Client: Which surface of the target does this antibody Fv cover?

Consultant: A mostly helical face and the adjoining strands of a type II toxin-antitoxin system RelE/ParE family toxin from Gemmatimonadota. Every structure and effect here is computed, with no experimental confirmation.

Client: The target sequence is: MKQARFQIRYEPEVTGFIAKLAKVPQKQVERDFEKLAGRGLKARPPLTGHIEGPIWELRSKVAGYGLYRIFYYRDGAASFHAFYPYHKKDNRLPNRVRVEVLGRYEQLTGKKP

The starting design is: VH: EVKLVESGGGLVKPGGSLKLSCTASGIKVSNNYMSWVRQIPEKRLEWVASITFNGSIYYPDSVKGRFTISRDNVRNILYLQMSSLRSEDTALYYCARNSNLDYWGQGTLVTVSS VL: DIVMTQAAFSNPVTLGTSASISCRSTKSLLLSILGASLYWYLQKPGQSPQLLIYQLSIRASGVPDRFSSSGSGTDFTLRISRVEAEDVGVYYCAQFFKYLYTFGGGTKLEIK

A model of the two together, with the target as the first chain:
């Protein structure tokens, strides 16, 4: 049986962040979300990366803009929940952002990562 | 069970100031996207302020520079400091949780009148 | 700026029949992710607004399946099948765009 396309649920912080992007990175992030929905659990690097426990990131590298990172987790059989956007032109992920992502996951789910 | 209780509303003269409180239980305001939304009686709803869990703050142009959203994470209270109040700020002010605004308090009435 | 437009009143409906409430935005939702920010709220008489639908078509917890929402472009519709007396109130659509919420003016649903 063919794997169903994943539904992606978005926190409004994520949709608001994407809506404010310049056109080029906006289009790339949107294309990468469509790839994530189509690939589901088969999504792999460089499109995605594992962060900690159930938490993954969608990665959109855009020349001249750096790396856009949008954190998500699986919240159903064929569903992802995108909940935390991050971008700095420096492609590193600061530890304080990692801590914030883990805290937000716990708040949304009631579970520790 | 989530509970949001707004307080601090009342009568104030134009040009005056007022600080609203939203006391939360069953959630932490520090871990939520929190908003203030107002309703002029029998008129549309108008969003007036939000604070994200990471501290980013947003306002519409109608209140920017006059209203300040803030929170006390220890006491679990969301605030709206209003200054330079105008008659058009008269409304019932609700606090609402998370980015879907999926739970609203009962509101506190602010009347700006000479 | 996105403006959300609703008619102020629906035609009064007979209990058990269907009702539809329209909402129009001034900006087309050309991208599927922007449509994910569409909401419907109900304000019953004397009560605070309550979330009915988020992300265009997803019912909030506890909302019966006789409520549904669809739309595309600039036009959105909330459909209520088998209207009940408790459905009386004002229905608001809302959009989240660039960190700003905007609400429609509300549509009052009345029972004959």
């Amino acid at each position: 049986m063919k794997q169903a396309r994943f539904q992606i649920r978005y926190e409004p912080e994520v949709t608001g962040f994407i809506a404010k992007l310049a056109k080029v990175p906006q289009k790339q992030v949107e294309r990468d979300f469509e790839k994530l929905a189509g690939r589901g659990l088969k999504a792999r690097p460089p499109l995605t990366g594992h962060i900690e426990g159930p938490i993954w990131e969608l990665r959109s590298k855009v020349a001249g803009y750096g790396l856009y990172r949008i954190f998500y987790y699986r919240d159903g059989a064929a569903s992802f929940h995108a909940f935390y956007p991050y971008h700095k032109k420096d492609n590193r992920l600061p530890n304080r952002v990692r801590v914030e992502v883990l805290g937000r996951y716990e708040q949304l789910t009631g579970k520790k990562p | 069970e989530v509970k949001l209780v707004e307080s601090g509303g009342g009568l104030v003269k134009p040009g005056g100031s007022l600080k609203l409180s939203c006391t939360a239980s069953g959630i932490k305001v520090s871990n939520n996207y929190m908003s203030w939304v107002r309703q002029i009686p029998e008129k549309r709803l108008e969003w007036v302020a939000s604070i994200t869990f990471n501290g980013s703050i947003y306002y519409p142009d109608s209140v920017k520079g006059r209203f300040t959203i803030s929170r006390d994470n220890v006491r679990n209270i969301l605030y709206l400091q209003m200054s330079s109040l105008r008659s058009e700020d008269t409304a019932l002010y609700y606090c609402a949780r998370n980015s879907n605004l999926d739970y609203w308090g009962q509101g506190t009435l602010v009347t700006v009148s000479s | 700026d996105i403006v959300m437009t609703q008619a102020a009143f629906s035609n009064p409906v007979t209990l058990g029949t269907s009702a539809s409430i329209s909402c129009r935005s001034t900006k087309s939702l050309l991208l599927s992710i922007l449509g994910a920010s569409l909401y419907w709220y109900l304000q019953k008489p004397g009560q605070s607004p309550q979330l009915l639908i988020y992300q265009l078509s997803i019912r909030a917890s506890g909302v019966p399946d006789r409520f549904s929402s669809s739309g595309s472009g600039t036009d959105f519709t909330l459909r209520i099948s088998r209207v009940e007396a408790e459905d009386v109130g004002v229905y608001y659509c809302a959009q989240f765009f660039k960190y700003l919420y905007t609400f429609g003016g509300g549509t009052k649903l009345e029972i004959k």

How do we refer to residues?

Consultant: Numbering runs sequentially along each chain. Binder residues carry VH or VL, and all others belong to the target. Each mutant is compared with the template, the best design so far.

Client: What do VH lysine 28 to threonine and VL isoleucine 33 to asparagine do to affinity?

Consultant: They reduce predicted affinity. VL Ile33 rests against Tyr10, Glu30 and Phe33 in the template, while VH Lys28 has no lasting contact. Losing that nonpolar packing may matter, but the mutant has no reliable pose to confirm it.

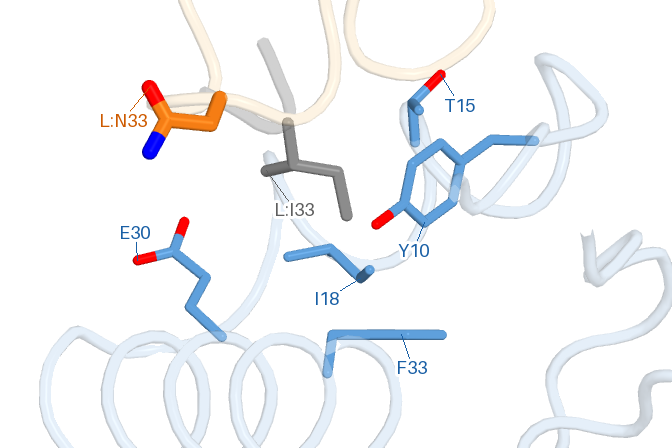
VL isoleucine 33 to asparagine, overlaid on the template's pose near Tyr10, Glu30 and Phe33, with the old side chain gray, the new orange and target residues blue. Dashes in these pictures mark polar contacts in a single prediction; the text goes by what most predictions agree on, which may be fewer bonds.

Client: Are VH lysine 28 to threonine and VH phenylalanine 53 to proline a help or a hindrance?

Consultant: A hindrance, by prediction. Proline removes a ring lying against Tyr84 and Arg104. The mutant's placement is uncertain, and neither replacement can be blamed alone.

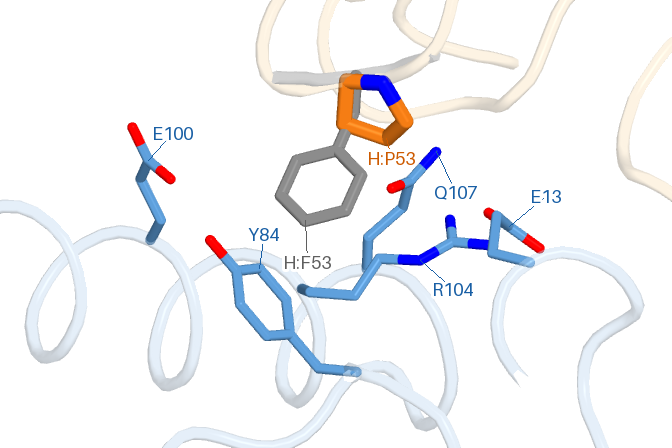
VH phenylalanine 53 to proline, overlaid on the template's pose near Tyr84 and Arg104.

Client: Do VH asparagine 31 to tyrosine, VH serine 99 to glycine and VL serine 37 to asparagine favour binding?

Consultant: They strongly favour predicted binding, and this becomes the template. Where VH Asn31 reaches only Gln107, tyrosine lies against Gly103 and Gln107 and makes a backbone hydrogen bond with Arg104. Glycine in a helix leaves room for a ring, which may explain the fit. VL Asn37 hydrogen-bonds to Thr15, which serine only grazes, and VH Lys28 now meets Gln107. VH Gly99 gives up hydrogen bonds to Glu11 and Glu13. The credit belongs to the set.

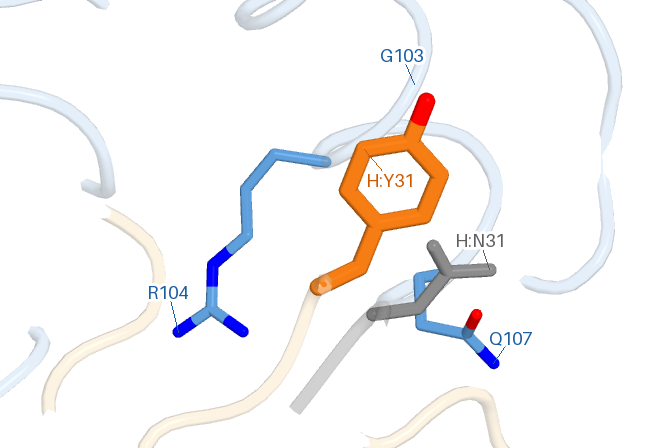
VH asparagine 31 to tyrosine, with Gly103, Arg104 and Gln107.

Client: After VH lysine 28 to threonine, VL isoleucine 33 to serine and VL lysine 98 to glutamate, does the binder attach better?

Consultant: No, it is predicted to attach less well. VL Ser33 trades packing on Glu30 and Phe33 for a hydrogen bond to Glu34. VH Thr28 keeps only the backbone bond to Gln107, and VL Glu98 still touches Ala19 and Lys20. VL Tyr99 loses its bond to the Phe17 backbone, which may contribute.

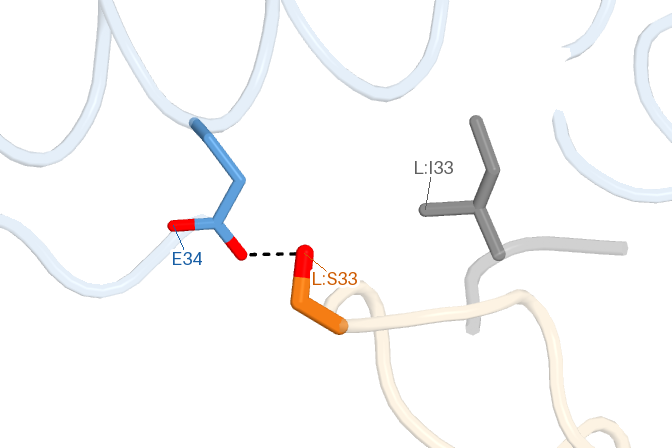
VL isoleucine 33 to serine beside Glu34, with the old binder overlaid on the new pose.

Client: What do VH glycine 99 to asparagine, VL isoleucine 33 to arginine and VL asparagine 37 to aspartate do to affinity?

Consultant: They sharply reduce predicted affinity, leaving no dependable pose. Charges replace both the isoleucine against Phe33 and the amide bonded to Thr15. Either could be costly, as could added bulk near Pro12.

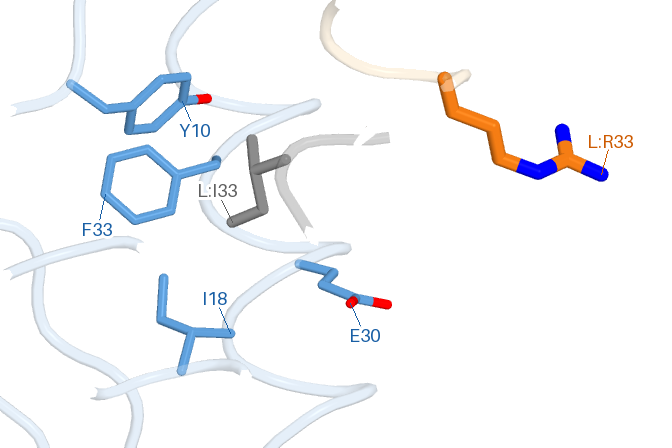
VL isoleucine 33 to arginine, overlaid on the template's pose near Glu30 and Phe33.

Client: What is your verdict on VH lysine 28 to glutamate with VH phenylalanine 53 to aspartate?

Consultant: A large predicted hindrance. VH Glu28 loses Gln107. VH Asp53 forms a salt bridge with Arg104, but gives up the ring's packing and sits close to Glu13. Repulsion between those acids plausibly offsets the bridge.

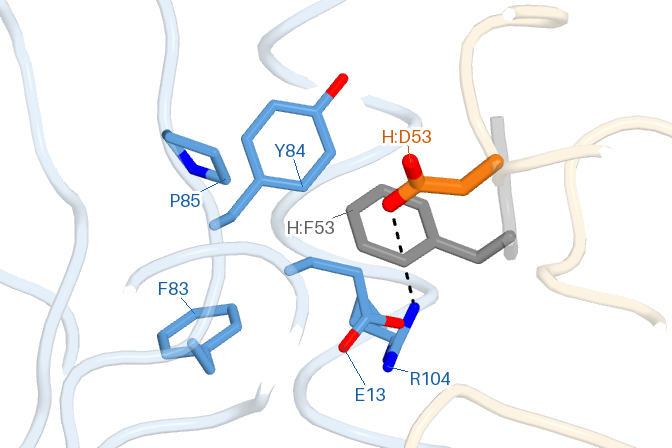
VH phenylalanine 53 to aspartate, with Glu13, Tyr84 and Arg104.

Client: Comment on whether VL isoleucine 33 to methionine and VL isoleucine 58 to serine favour binding.

Consultant: They strongly disfavour it in the prediction. Methionine keeps Glu30 and Phe33 and adds Glu34, whereas serine loses the packing on Gln7 and Arg9. Uncovering that strand is the likelier cost, though it isn't isolated.

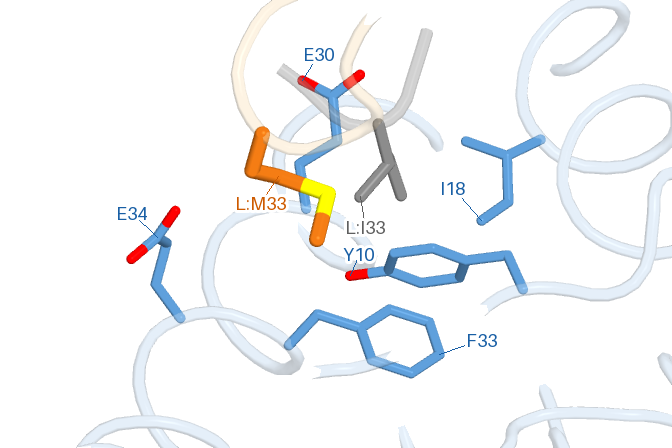
VL isoleucine 33 to methionine, with Glu30, Phe33 and Glu34.

Client: Does the binder attach better after VH lysine 28 to threonine, VH glycine 99 to serine and VL alanine 36 to serine?

Consultant: No, modelled attachment is much weaker. VH Ser99 regains hydrogen bonds to Glu11 and Glu13, VH Thr28 retains the backbone bond to Gln107, and VL Ser36 stays off the target. However, VL Asn37 and VL Gln55 lose packing on Thr15 and Tyr10 respectively. These shifts don't readily explain so large a drop.

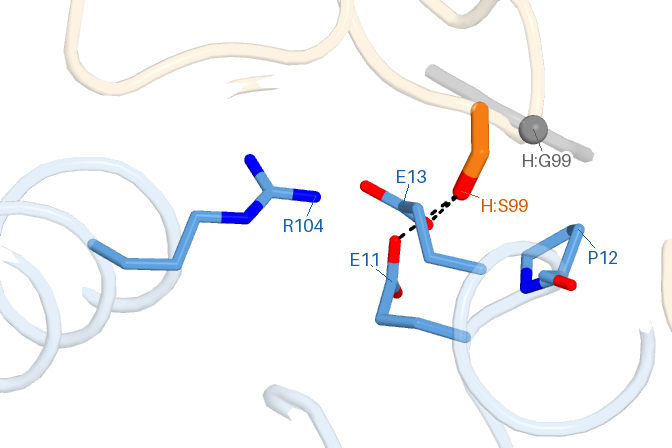
VH glycine 99 to serine, with Glu11, Pro12 and Glu13.

Client: What do VL isoleucine 33 to asparagine and VL alanine 36 to asparagine do to affinity?

Consultant: They raise predicted affinity, and both enter the template. VL Asn33 leaves Phe33, hydrogen-bonds to the Glu30 backbone and rests against Glu30 and Glu34. VL Asn36 makes no lasting contact, while VH Phe53 gains a backbone bond with Glu13. A neutral amide may suit this acidic patch, but VL Asn33 also appears in the unfavourable first mutant, so context seems to matter.

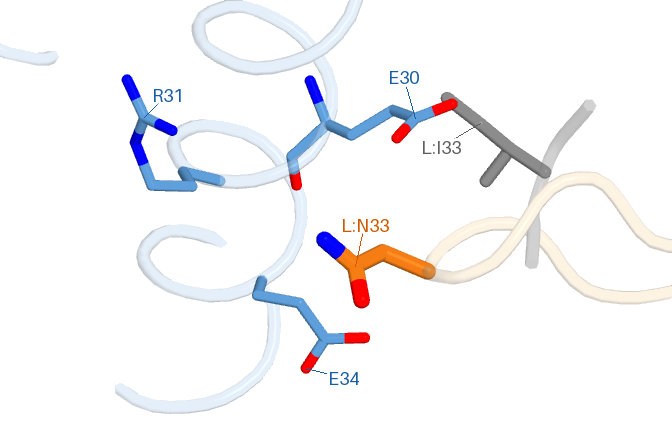
VL isoleucine 33 to asparagine near Glu30 and Glu34, with the old binder overlaid on the new pose.

Client: Are VH lysine 28 to threonine, VH serine 30 to arginine and VH phenylalanine 53 to proline a help or a hindrance?

Consultant: A predicted help, and all are carried forward. VH Thr28 adds a side-chain hydrogen bond to Gln107. VH Arg30 just brushes Glu100, where serine has no contact. VH Pro53 gives up Tyr84 and Pro85 but stays against Glu13 and Arg104. Nearby, VH Tyr31 shifts from Gln107 to Glu100, and VH Asn32 bonds to Arg104. The threonine and proline fare poorly on the starting design, so they probably depend on the arginine or on intervening changes.

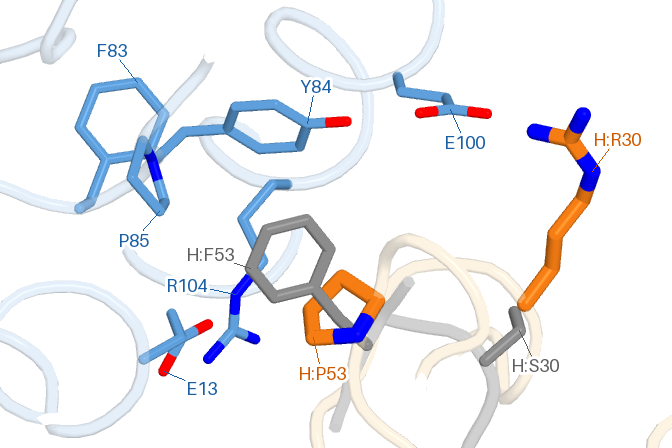
VH phenylalanine 53 to proline and VH serine 30 to arginine, with Glu13, Glu100 and Arg104.

Client: Do VH asparagine 32 to aspartate, VL leucine 34 to tyrosine and VL phenylalanine 96 to asparagine favour binding?

Consultant: They heavily disfavour predicted binding, and no trustworthy pose emerges. In the template, VH Asn32 bonds to Arg104 and Gln107, VL Leu34 nestles among Tyr10, Ile18 and Phe33, and VL Phe96 covers Pro12 and Gly16. Tyrosine may crowd its site, and asparagine offers little nonpolar cover.

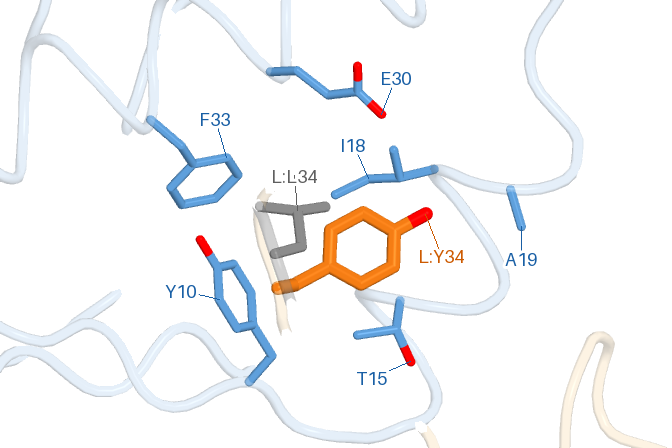
VL leucine 34 to tyrosine, with Tyr10, Ile18 and Phe33.

Client: After VH threonine 28 to leucine, VH asparagine 100 to phenylalanine and VL leucine 34 to methionine, is attachment better?

Consultant: No, it is expected to be weaker. VH Leu28 cannot make threonine's side-chain bond to Gln107, VH Phe100 contacts Arg9 instead of Pro12, and VL Met34 loses Phe33 while gaining Thr15 and Glu30. VH Tyr31 and VH Asn32 also lose their bonds with Arg104. The new packing apparently fails to compensate.

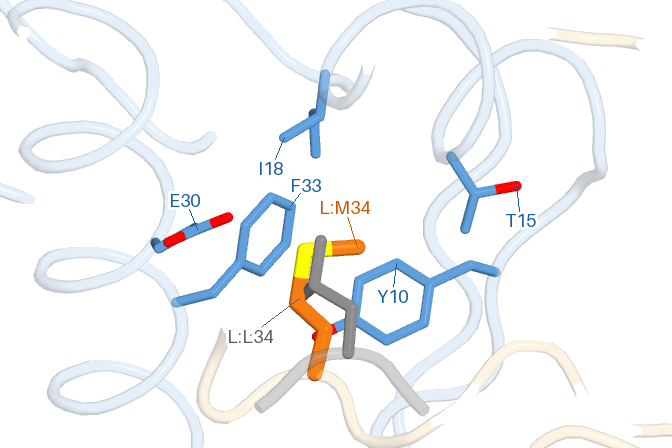
VL leucine 34 to methionine, with Tyr10, Ile18 and Phe33.

Client: What do VH glycine 99 to asparagine, VL asparagine 37 to lysine and VL tyrosine 99 to phenylalanine do to affinity?

Consultant: They greatly reduce computed affinity, and the pose is unresolved. Phenylalanine lacks the hydroxyl that lets VL Tyr99 bond to the backbone of Glu13 and Phe17. Lysine replaces the amide bonded to Thr15, and VH Asn99 may crowd Pro12. Their separate costs are unknown.

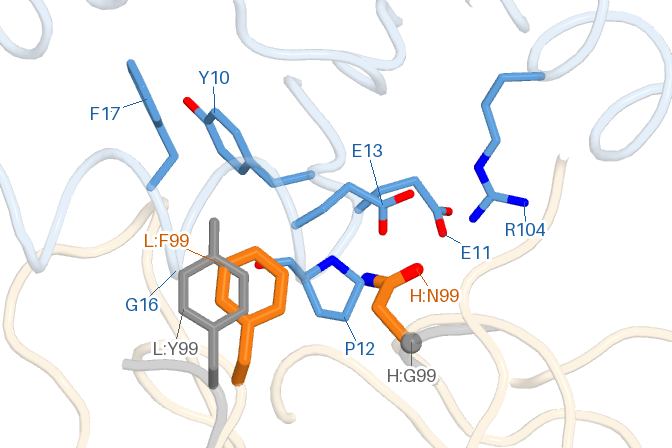
VL tyrosine 99 to phenylalanine and VH glycine 99 to asparagine, overlaid on the template's pose near Pro12, Glu13 and Phe17.

Client: What is your verdict on VH arginine 30 to asparagine with VL leucine 31 to arginine?

Consultant: A major hindrance to predicted binding. Neither new residue keeps a stable contact, so the leucine's cover of Thr15 and Ala19 goes, along with the light touch on Glu100. VH Asn32 also lets go of Arg104. A long, charged side chain probably suits Thr15 and Ala19 poorly.

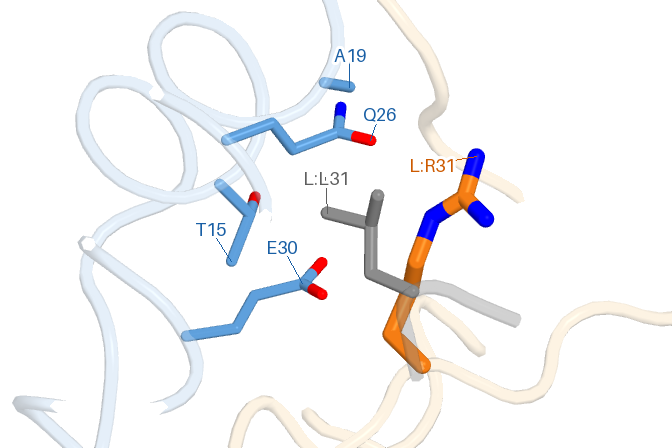
VL leucine 31 to arginine, with Thr15 and Ala19.

Client: Comment on whether VH asparagine 98 to aspartate, VL asparagine 37 to serine and VL tyrosine 39 to isoleucine favour binding.

Consultant: They strongly disfavour modelled binding, with no credible pose. The template's two asparagines bond to Arg104 and Thr15 respectively, and VL Tyr39 skims Pro12. Aspartate could pair with Arg104, but Glu11 and Glu13 might repel it, and serine may be too short for Thr15.

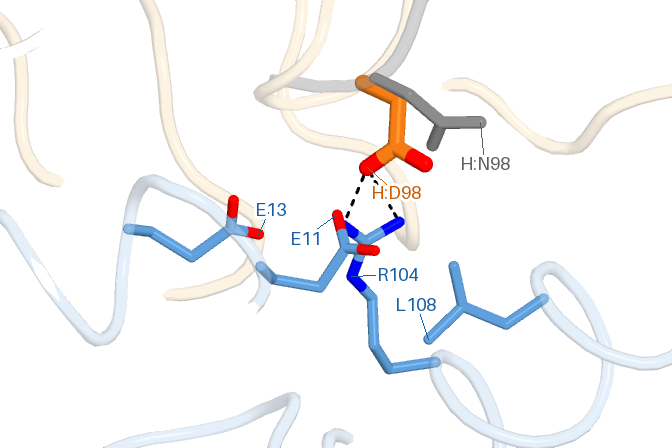
VH asparagine 98 to aspartate, with Glu11, Glu13 and Arg104.

Client: Does the binder attach better after VH tyrosine 31 to asparagine and VH glycine 99 to serine?

Consultant: No, it is predicted to attach far less well, with no settled pose. Restoring these starting residues removes the ring against Glu100 and Gly103 and adds a side chain near Pro12. This supports keeping the tyrosine and glycine together, without separating their effects.

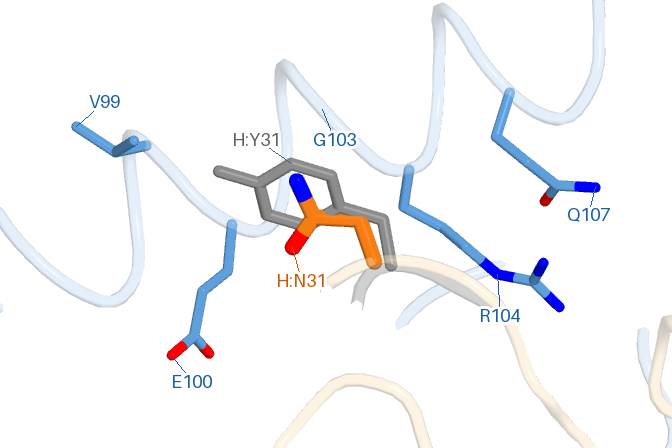
VH tyrosine 31 to asparagine, with Glu100, Gly103 and Arg104.

Client: What do VH asparagine 100 to histidine, VL leucine 34 to glycine and VL tyrosine 54 to phenylalanine do to affinity?

Consultant: They cut predicted affinity steeply, leaving placement uncertain. VH Asn100 rests on Pro12, and framework residue VL Tyr54 hardly reaches Arg9. Glycine would vacate the nonpolar site among Tyr10, Ile18 and Phe33, a plausible but unproven cause.

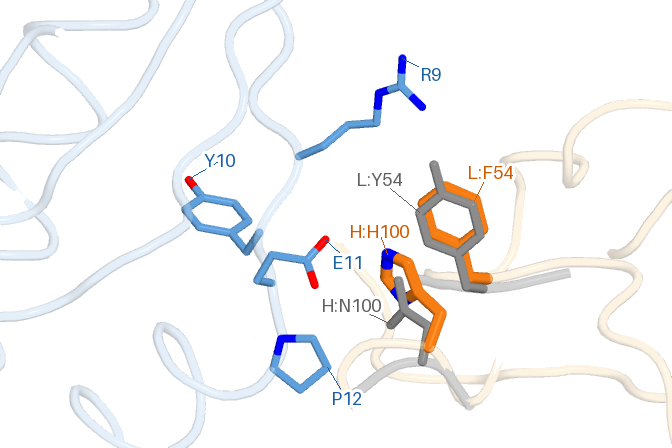
VH asparagine 100 to histidine and VL tyrosine 54 to phenylalanine, overlaid on the template's pose near Arg9 and Pro12.

Client: Are VH threonine 28 to valine and VH glycine 99 to aspartate a help or a hindrance?

Consultant: A severe predicted hindrance, without a reliable pose. Valine resembles threonine in shape but has no hydroxyl for Gln107. Aspartate adds bulk and negative charge near Glu11 and Glu13, probably an awkward combination.

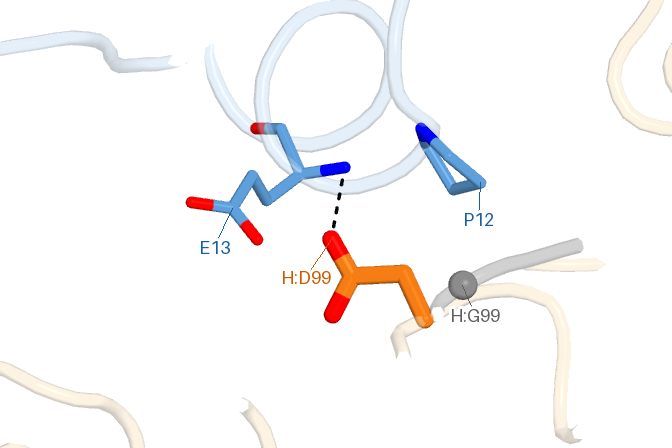
VH glycine 99 to aspartate, with Pro12 and Glu13.

Client: Which design comes out best overall?

Consultant: The one carrying VH Thr28, Arg30, Tyr31, Pro53 and Gly99, with VL Asn33, Asn36 and Asn37. It is predicted to bind far better than the start, through a confidently modelled interface.

Its sequence is: VH: EVKLVESGGGLVKPGGSLKLSCTASGITVRYNYMSWVRQIPEKRLEWVASITPNGSIYYPDSVKGRFTISRDNVRNILYLQMSSLRSEDTALYYCARNGNLDYWGQGTLVTVSS VL: DIVMTQAAFSNPVTLGTSASISCRSTKSLLLSNLGNNLYWYLQKPGQSPQLLIYQLSIRASGVPDRFSSSGSGTDFTLRISRVEAEDVGVYYCAQFFKYLYTFGGGTKLEIK

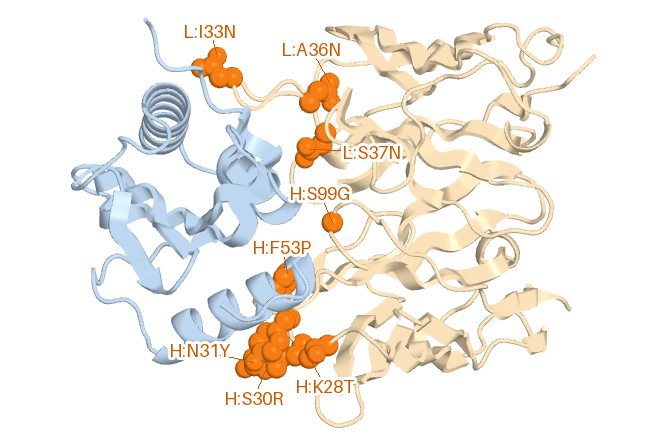
The whole final complex, with the target pale blue, the binder pale orange and side chains that differ from the start as orange spheres.

Client: What does this target want from a binder?

Consultant: The predictions favour neutral hydrogen-bonding side chains at its polar sites: VH Thr28, Asn32 and Asn98 for Gln107 and Arg104, VL Ser32 and Asn33 for Glu30 and Glu34, VL Asn37 for Thr15, and VL Gln55 for the backbone of Ile8 and Tyr10.

They favour rings over exposed helical glycines, with VH Tyr31 on Gly103 and VL Phe96 and Tyr99 on Gly16, the last keeping its hydroxyl. Branched nonpolar residues supply further packing: VL Leu31 on Ala19, VL Leu34 among Tyr10, Ile18 and Phe33, and VL Ile58 on Arg9.

They argue against acids near Glu11 and Glu13, against stripping that nonpolar cover, and for keeping glycine at VH 99. Since every mutant combines replacements, these preferences are inferences, best applied together.